# Mutating a minibinder against a Loigolactobacillus DUF3284 protein

The starting design is an 86-residue, three-helix minibinder that lays its first helix across the helices and strands of its target, a DUF3284 domain-containing protein from Loigolactobacillus. All structures and binding outcomes here are computed predictions, with nothing measured at the bench.

Target sequence: MRVEQLLNVPAAFLYHQIIDVELFEIYAHTGQQLTVAQLEGFTYQKQLADDTQAQVTITKNIRNRSYHYQTVTDTNRYEVKYDMLPLEKHKSKIVYEEKIFARAWGQRLLDFISDTFLGGLKRHNFKKMFLQIEKSY

Starting binder: NAFEKEAYLQGFLILAYSIINKMIRERREKGELKNLTEEEIEKLRLETLAKAYILIEKILSKYDGISVEVVAFILKQYIDKLLKEQ

Backbone model:
Amino acid sequence: MRVEQLLNVPAAFLYHQIIDVELFEIYAHTGQQLTVAQLEGFTYQKQLADDTQAQVTITKNIRNRSYHYQTVTDTNRYEVKYDMLPLEKHKSKIVYEEKIFARAWGQRLLDFISDTFLGGLKRHNFKKMFLQIEKSY
Amino acid sequence: NAFEKEAYLQGFLILAYSIINKMIRERREKGELKNLTEEEIEKLRLETLAKAYILIEKILSKYDGISVEVVAFILKQYIDKLLKEQ
Repeated sequence: MRVEQLLNVPAAFLYHQIIDVELFEIYAHTGQQLTVAQLEGFTYQKQLADDTQAQVTITKNIRNRSYHYQTVTDTNRYEVKYDMLPLEKHKSKIVYEEKIFARAWGQRLLDFISDTFLGGLKRHNFKKMFLQIEKSY
Repeated sequence: NAFEKEAYLQGFLILAYSIINKMIRERREKGELKNLTEEEIEKLRLETLAKAYILIEKILSKYDGISVEVVAFILKQYIDKLLKEQ
């Protein structure tokens, strides 16, 4: 799934909203209070909503521009990518991308069918969330 | 699936944190976060959570499958962190 949304806020604003969540998430799971500079390459364990054990790795962190991470379980690898493109002083474009990769063949087929069916509704909901984040500026 | 729930929760937390950040920023700019007692911190934490939850609940009804109880717990911890850093 990929979502692109023009927002009337600086790219730095969007980046910092995302980073605040990620820093607290890491603190909640590890007890560690990382700096922004320590994020890229950091890996930690968490338990998903269905009690599945997962390893999270921050794969890219470019200040005010990009925040990417992956979540790996026994059966799947899940990628999330946030990219913030500055357009003007108070205008930017957020690009949200998520992908699911099966580690087993049967799981890949199920993930493909699910993603295709729900992708349009999910995109609409994410656009609404980004527009609401804009209102908090 | 669990990944879809995680993605919704993540996006929702970014939104919720942005609302809380604005509320705390506004109080800090007014000087309302200086020299607080533990009782005053607790009162502000509960007020901030209640106000944020009201706004967030209107948005949550659009995103099925997110636990209100889990969200409230996470937001309370975040508000507490912000108030104690000052």

At the front of helix 1, binder Ala2, Phe3 and Ala7 sit around target Leu48 and Tyr78, and binder Glu6 forms a salt bridge with target Lys46. Further along, binder Ile14, Leu15 and Tyr17 cover a largely hydrophobic patch that includes target Val21, Phe24 and Ile133. Helix 3 also leans on target Phe24.

Every mutation is in the binder, and each variant is compared with the template, meaning the best design so far.

## Isoleucine in place of Phe12, lysine in place of Arg28, aspartate in place of Asn35 and Gly65

Phe12 grazes target Met129, while the other three have no lasting contact. With these mutations, predicted binding appears diminished, and they are dropped. The variant has no reliable pose, so the cause is unclear.

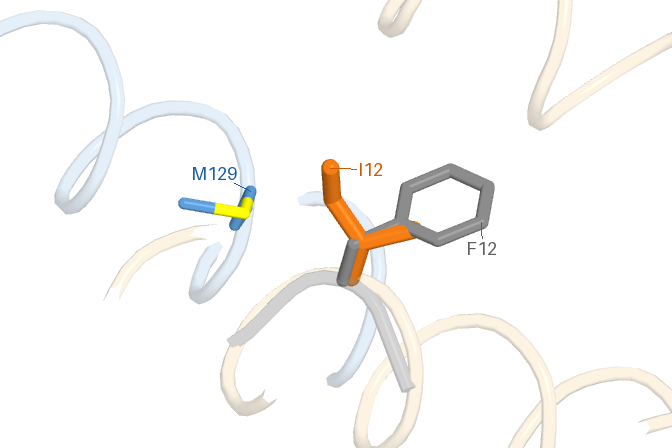
Isoleucine in place of Phe12 near target Met129, with the old side chain gray, the new one orange and the target blue. Only one of the repeated predictions is pictured each time, with dashes for its possible hydrogen bonds; only those that persist from model to model count as bonds in the text.

## Lysine in place of Ile19

Ile19, on helix 1, only brushes target Ser136. After this mutation, the binder shows a predicted loss in affinity, so isoleucine stays. No dependable pose emerges, but a charge here may disturb hydrophobic packing that supports the helix.

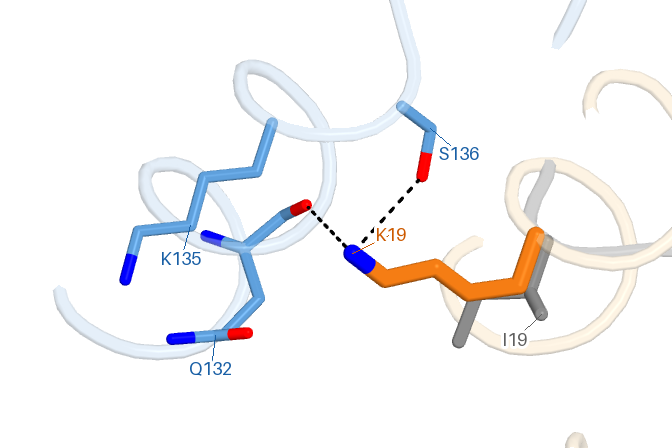
Lysine in place of Ile19, with target Gln132, Lys135 and Ser136.

## Asparagine in place of Phe3 and Tyr63, tryptophan in place of Tyr8, lysine in place of Gly11

Phe3 rests on target Thr73, Asn76 and Tyr78, Tyr8 on target Lys122 and Phe126, and loop residue Tyr63 on target Asn125. Gly11 just reaches target Tyr82, Phe126 and Met129.

The affinity prediction points down, and the template stands. The binder cannot be placed with confidence. Lost aromatic packing or crowding at position 11 could be responsible, but the mutations cannot be separated.

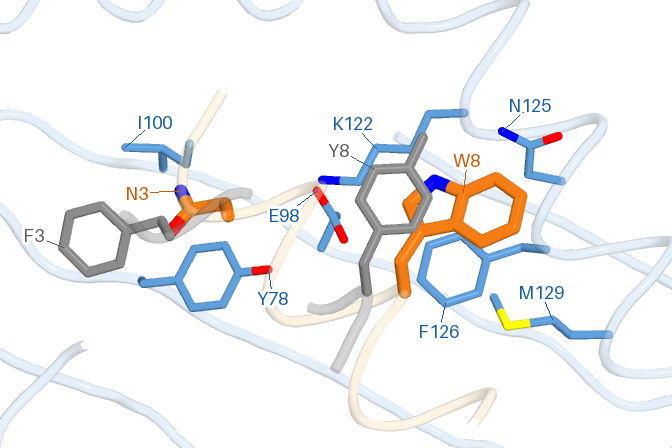
Asparagine in place of Phe3 and tryptophan in place of Tyr8, laid onto the template's pose near target Tyr78, Lys122 and Phe126.

## Lysine in place of Tyr53

Tyr53 sits on helix 2 with no steady hold on the target. This variant's predicted affinity rises above the template's, and it becomes the new template. Lys53 makes no steady contact either, though binder Glu4 gains a salt bridge to target Lys122. The benefit is presumably indirect.

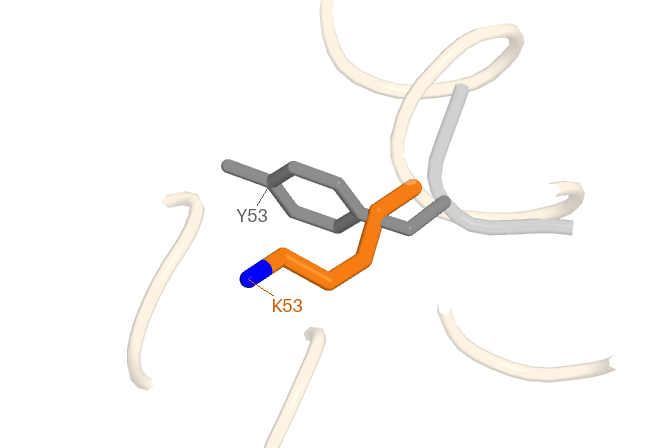
Lysine in place of Tyr53, with no target residue close enough to draw.

## Serine in place of Ala7

Ala7 lies against target Tyr78. Basically, serine pushes predicted binding upward, and it is carried forward.

Ser7 keeps that packing and hydrogen-bonds to target Tyr78, Glu98 and Lys122. Binder Phe3 picks up target Leu48 and binder Leu15 picks up target Met129, while the Glu4 salt bridge disappears. A small hydroxyl probably suits this spot because it satisfies nearby polar groups while adding little bulk.

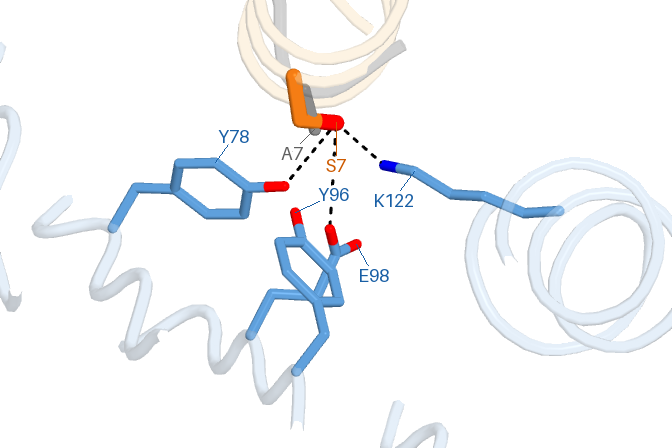
Serine in place of Ala7, with target Tyr78, Tyr96, Glu98 and Lys122.

## Leucine in place of Ala2, Tyr17 and Lys22, tyrosine in place of Leu15

Ala2 touches target Leu48 and Asp50, Leu15 meets target Met129, Gln132 and Ile133, and Tyr17 covers target Asp20, Val21 and Phe24. Lys22 lies on target Ser136 and hydrogen-bonds to the backbone of target Lys135.

Edited this way, the binder is expected to bind far less strongly, and the set is discarded. There is no trustworthy pose to inspect. Leucine cannot supply lysine's side-chain hydrogen bond, and reshaping positions 15 and 17 may spoil the central packing.

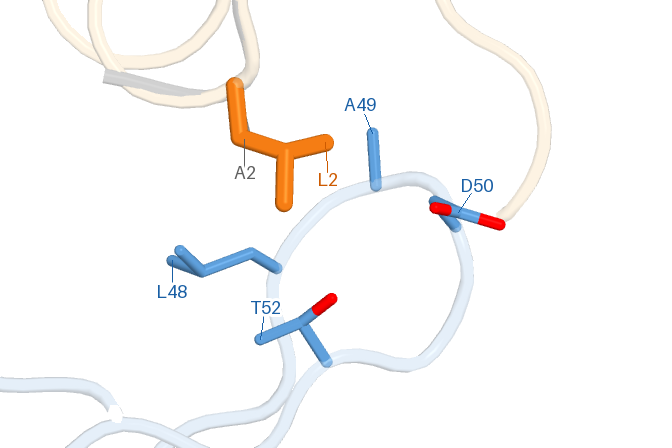
Leucine in place of Ala2, with target Leu48, Ala49, Asp50 and Thr52.

## Valine in place of Ala2

Ala2 meets target Leu48 and Asp50 from the tip of helix 1. With valine present, modelled binding appears unaffected, so the template stays. Val2 adds target Ala49, binder Glu6 hydrogen-bonds to that residue's backbone, and binder Phe3 reaches target Ile100. Extra contacts do not necessarily improve a prediction.

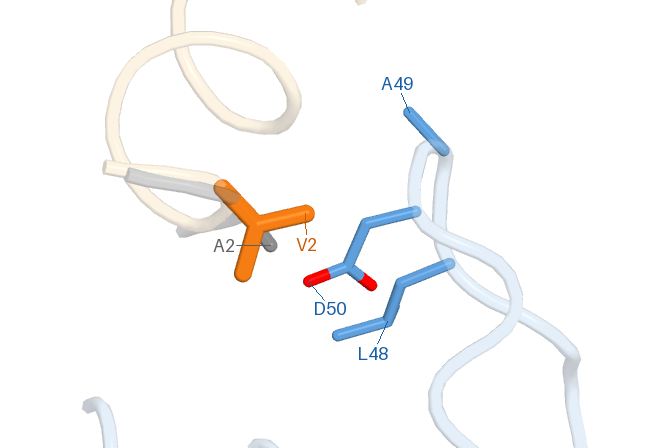
Valine in place of Ala2, with target Leu48, Ala49 and Asp50.

## Valine in place of Ala2, histidine in place of Gln10, tyrosine in place of Phe12, isoleucine in place of Thr48

Ala2 sits as before, and Gln10 hydrogen-bonds to target Glu22, Tyr69 and Tyr82. Phe12 skims target Met129, while Thr48 on helix 2 has no regular target partner. After these mutations, the binder shows a computed gain in affinity, and all four are kept.

His10 packs against all three of glutamine's partners and hydrogen-bonds to target Glu22 and Tyr82. Tyr12 settles onto target Met129. Val2 and binder Glu6 again engage target Ala49, while binder Phe3 leaves target Leu48. Since valine alone was neutral, closer ring packing at 10 and 12 is a plausible explanation, though neither is isolated.

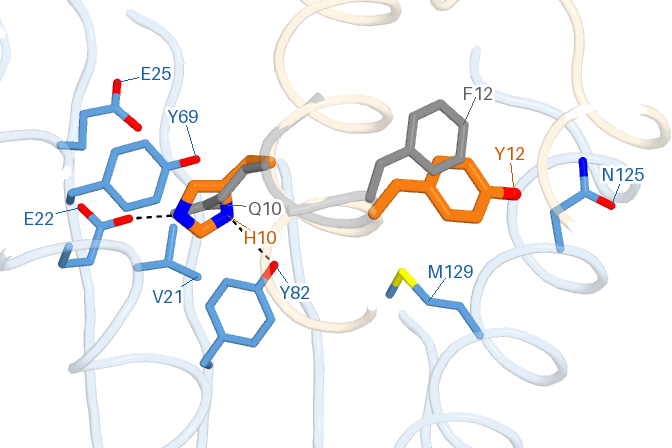
Histidine in place of Gln10 and tyrosine in place of Phe12, near target Glu22, Tyr69, Tyr82 and Met129.

## Glutamine in place of Leu46

Leu46 is on helix 2, off the interface. The affinity prediction comes back flat, and the template is unchanged. Gln46 also stays clear of the target, which probably explains the tolerance.

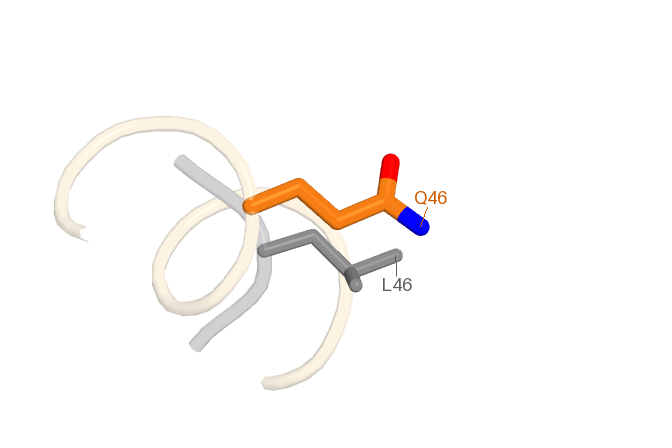
Glutamine in place of Leu46, with no target residue in range.

## Alanine in place of Gly11, histidine in place of Leu15, aspartate in place of Arg25

Gly11 lightly touches target Tyr82 and Met129, Leu15 rests on target Gln132 and Ile133, and Arg25 hydrogen-bonds to the backbone of target Ser136. Predicted affinity sinks far below the template's, so none is kept.

Ala11 presses on target Phe126 and Met129, His15 loses target Ile133, and Asp25 loses the backbone bond. Binder Ser7 and His10 also part from target Tyr78 and Tyr69, respectively. The added methyl may lift the helix while the other mutations remove its anchors.

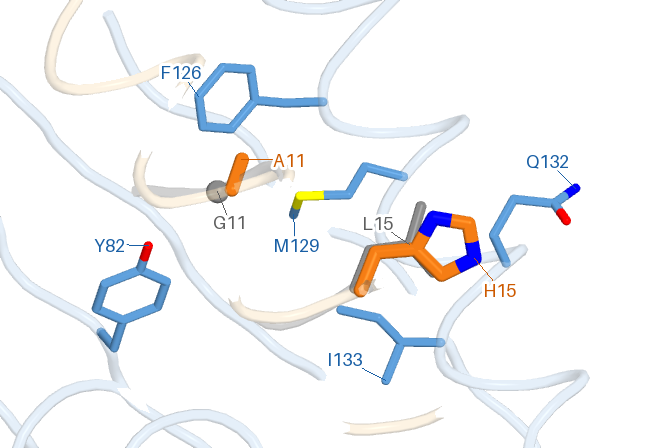
Histidine in place of Leu15 and alanine in place of Gly11, near target Phe126, Met129, Gln132 and Ile133.

## Asparagine in place of Asp80

Asp80, on helix 3, has no persistent target contact. Removing its charge leaves predicted binding basically where it was, and the template stays. Asn80 finds no partner either, suggesting this charge matters little.

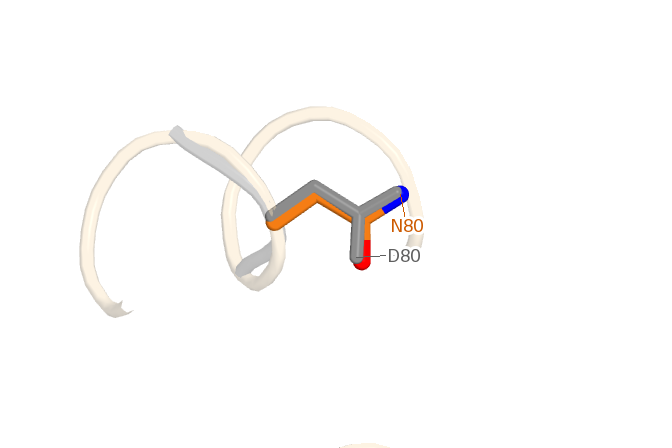
Asparagine in place of Asp80, with no target residue nearby.

## Isoleucine in place of Ser7, tyrosine in place of Ile14, methionine in place of Tyr17

Ser7 hydrogen-bonds to target Tyr78, Glu98 and Lys122. Ile14 nestles among target Gln17, Ile18, Val21, Tyr82 and Ile133, and Tyr17 covers target Asp20, Val21 and Phe24. So edited, the binder is predicted to bind far less strongly, and the variant is dropped.

Ile7 meets target Tyr78 and Val80 but cannot make serine's hydrogen bonds. Tyr14 loses target Gln17 and Ile133 and bonds to target Glu22, while Met17 loses target Asp20. Binder His10 switches from target Glu22 to Glu25, which now also lies near the like-charged binder Glu6. Oversized side chains probably disrupt the polar network.

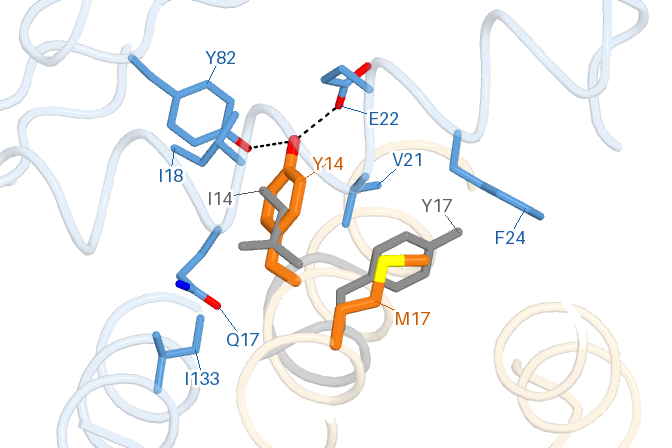
Tyrosine in place of Ile14 and methionine in place of Tyr17, near target Val21, Glu22, Phe24 and Tyr82.

## Asparagine in place of Gly65

Gly65 lies in a loop without steady target contact. With asparagine there, computed binding appears unaffected, and glycine stays. Asn65 also remains unengaged, and it may fit because asparagine often tolerates glycine-like turns.

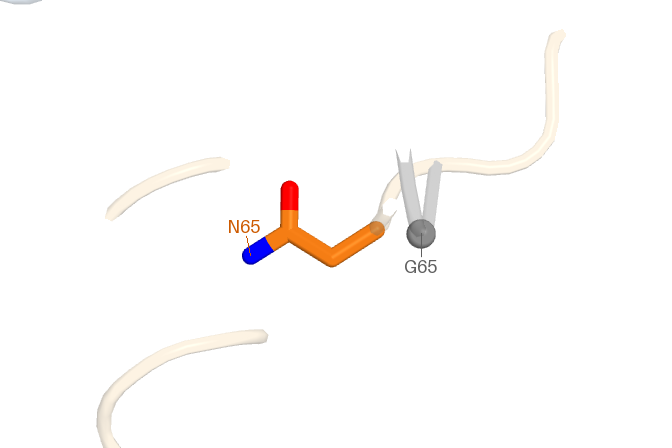
Asparagine in place of Gly65, with no target residue in range.

## Serine in place of Thr37

Thr37 is another loop residue outside the interface. After the swap, predicted affinity is on par with the template, which is retained. Ser37 gains no contact, and the lost methyl seems unimportant.

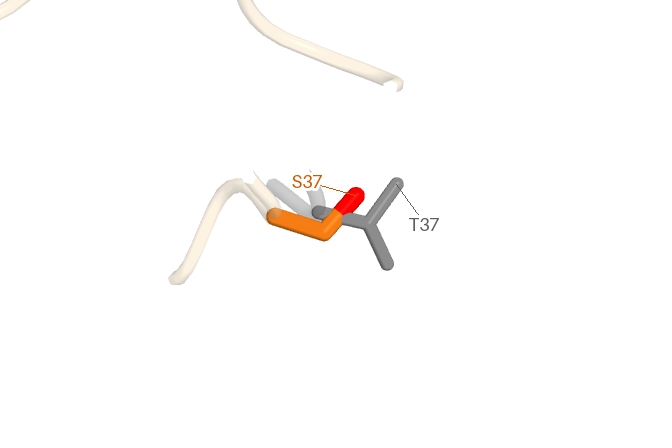
Serine in place of Thr37, with no target residue nearby.

## Aspartate in place of Glu4, glutamine in place of Tyr17, asparagine in place of Arg25, tyrosine in place of Lys81

Glu4 grazes target Leu118 and Lys122, and Arg25 bonds to the backbone of target Ser136. Tyr17 covers target Asp20 and Val21 and shares target Phe24 with binder Lys81. The affinity prediction goes down, so the template holds.

Asp4 forms a salt bridge with target Lys122 but approaches the negative target Glu98. The new glutamine contacts target Gln17 and Val21, giving up target Asp20 and Phe24. Asn25 disengages, while Tyr81 stays on target Phe24. Repulsion and lost contacts may together outweigh the salt bridge.

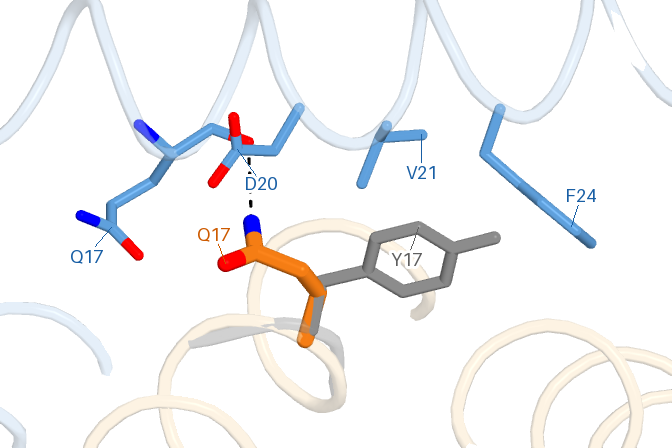
Glutamine in place of Tyr17, with target Gln17, Asp20, Val21 and Phe24.

## Leucine in place of Met23

Met23 is on helix 1 but does not steadily touch the target. Predicted affinity stays about level, and the mutation is not adopted. Leu23 is likewise out of contact and probably serves as a similar hydrophobic filler.

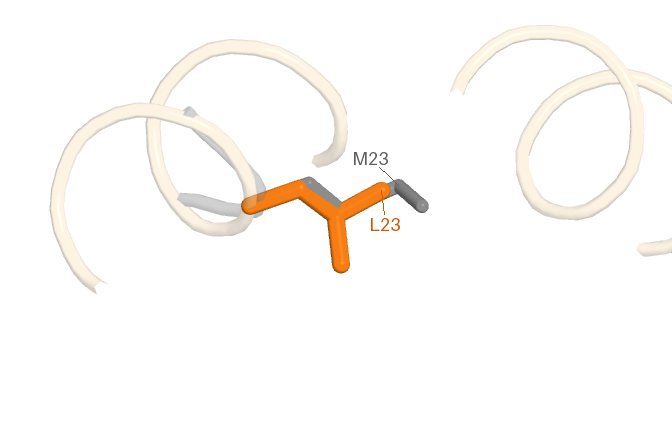
Leucine in place of Met23, with no target residue close enough to draw.

## Histidine in place of Val2, leucine in place of Phe3, tyrosine in place of Ile14

Val2 lies along target Leu48 to Asp50, Phe3 contacts target Thr71, Thr73, Asn76 and Tyr78, and Ile14 fills its site between target Ile18 and Ile133. This set pushes predicted binding sharply downward and is discarded.

His2 loses target Ala49, and Leu3 rests on target Tyr78 and Ile100. Tyr14 again gives up target Gln17 and Ile133 and bonds to target Glu22, with binder Glu6 near target Glu25. The repeated pattern makes Tyr14 a suspect, although it is never tried alone.

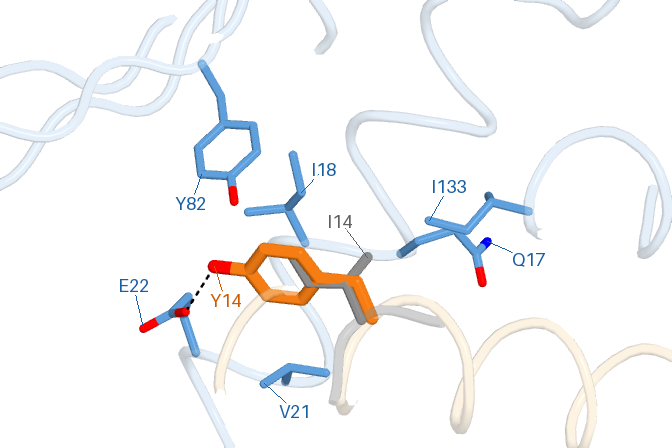
Tyrosine in place of Ile14, near target Ile18, Val21, Glu22, Tyr82 and Ile133.

## Lysine in place of Gln77

Gln77, on helix 3, leans on target Phe24. With lysine, the binder is expected to bind about as strongly, and the template stays. Lys77 keeps the contact, probably through its methylene chain, and binder Tyr63 gains a hydrogen bond to target Asn125.

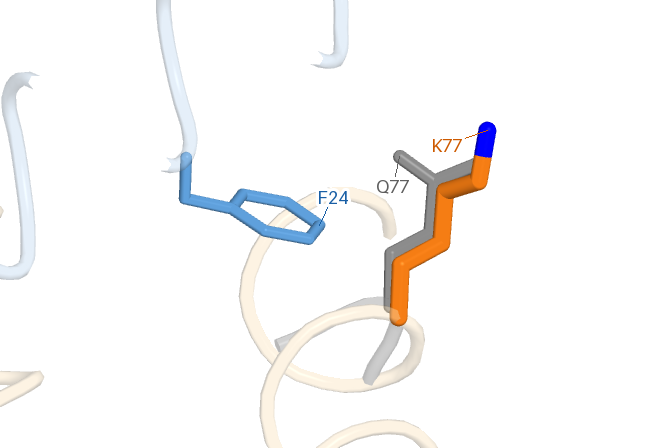
Lysine in place of Gln77, beside target Phe24.

## Alanine in place of Ile20, glutamine in place of Leu46, lysine in place of Glu57

Ile20 on helix 1, and Leu46 and Glu57 on helix 2, all lack stable target contacts. With these mutations, predicted binding appears greatly enhanced, and all three are kept.

The new residues make no steady contacts themselves. However, binder Leu55 and Ile59 now meet target Gln132 and Lys128, respectively, and binder Ser61 makes a backbone hydrogen bond to target Asn125 as binder Tyr63 leaves it. Helix 2 may have shifted toward the target through altered internal packing or charge. Gln46 was neutral alone, which points to Ala20, Lys57 or the combination.

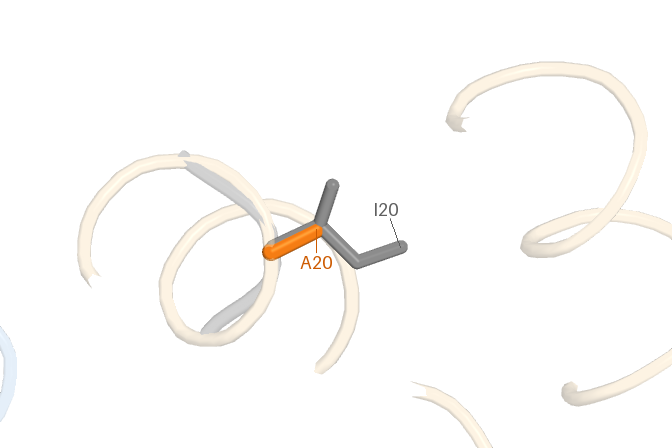
Alanine in place of Ile20, with no target residue in range.

## The best design

This last variant is the best overall, with far better predicted binding than the start. It carries Val2, Ser7, His10, Tyr12, Ala20, Gln46, Ile48, Lys53 and Lys57.

Final binder: NVFEKESYLHGYLILAYSIANKMIRERREKGELKNLTEEEIEKLRQEILAKAKILIKKILSKYDGISVEVVAFILKQYIDKLLKEQ

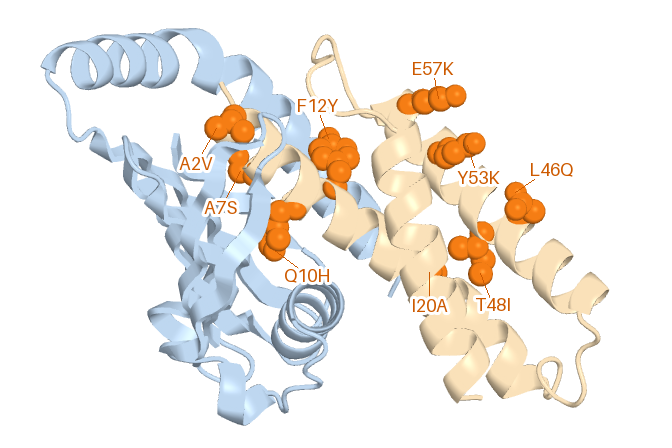
The final complex, with the target pale blue, the binder pale orange and side chains that differ from the start as orange spheres.

## What this target wants from a binder

The predictions favor a closely fitted helix 1 with a hydrophobic middle. That means aliphatic Ile14 and Leu15 against target Ile133, flanked by aromatic Phe3 on target Tyr78 and Tyr17 on target Phe24, with glycine leaving room at 11. These preferences are inferred from grouped mutations.

Among polar positions, the clearest evidence favors a small hydroxyl at 7, facing target Glu98 and Lys122. The best design also pairs binder Glu6 with target Lys46 and binder His10 with target Glu22, and sets binder Tyr12 on target Met129. Long basic side chains at 22 and 25 reach the target backbone. Helix 2 and the following loop add a second contact surface around target Asn125, Lys128 and Gln132, so positions outside the interface deserve attention too.

The predictions disfavor lysine at 19, as well as combinations that add bulk at 7, 11 or 14, put polar rings at 15, or remove the aromatic rings at 3 and 17.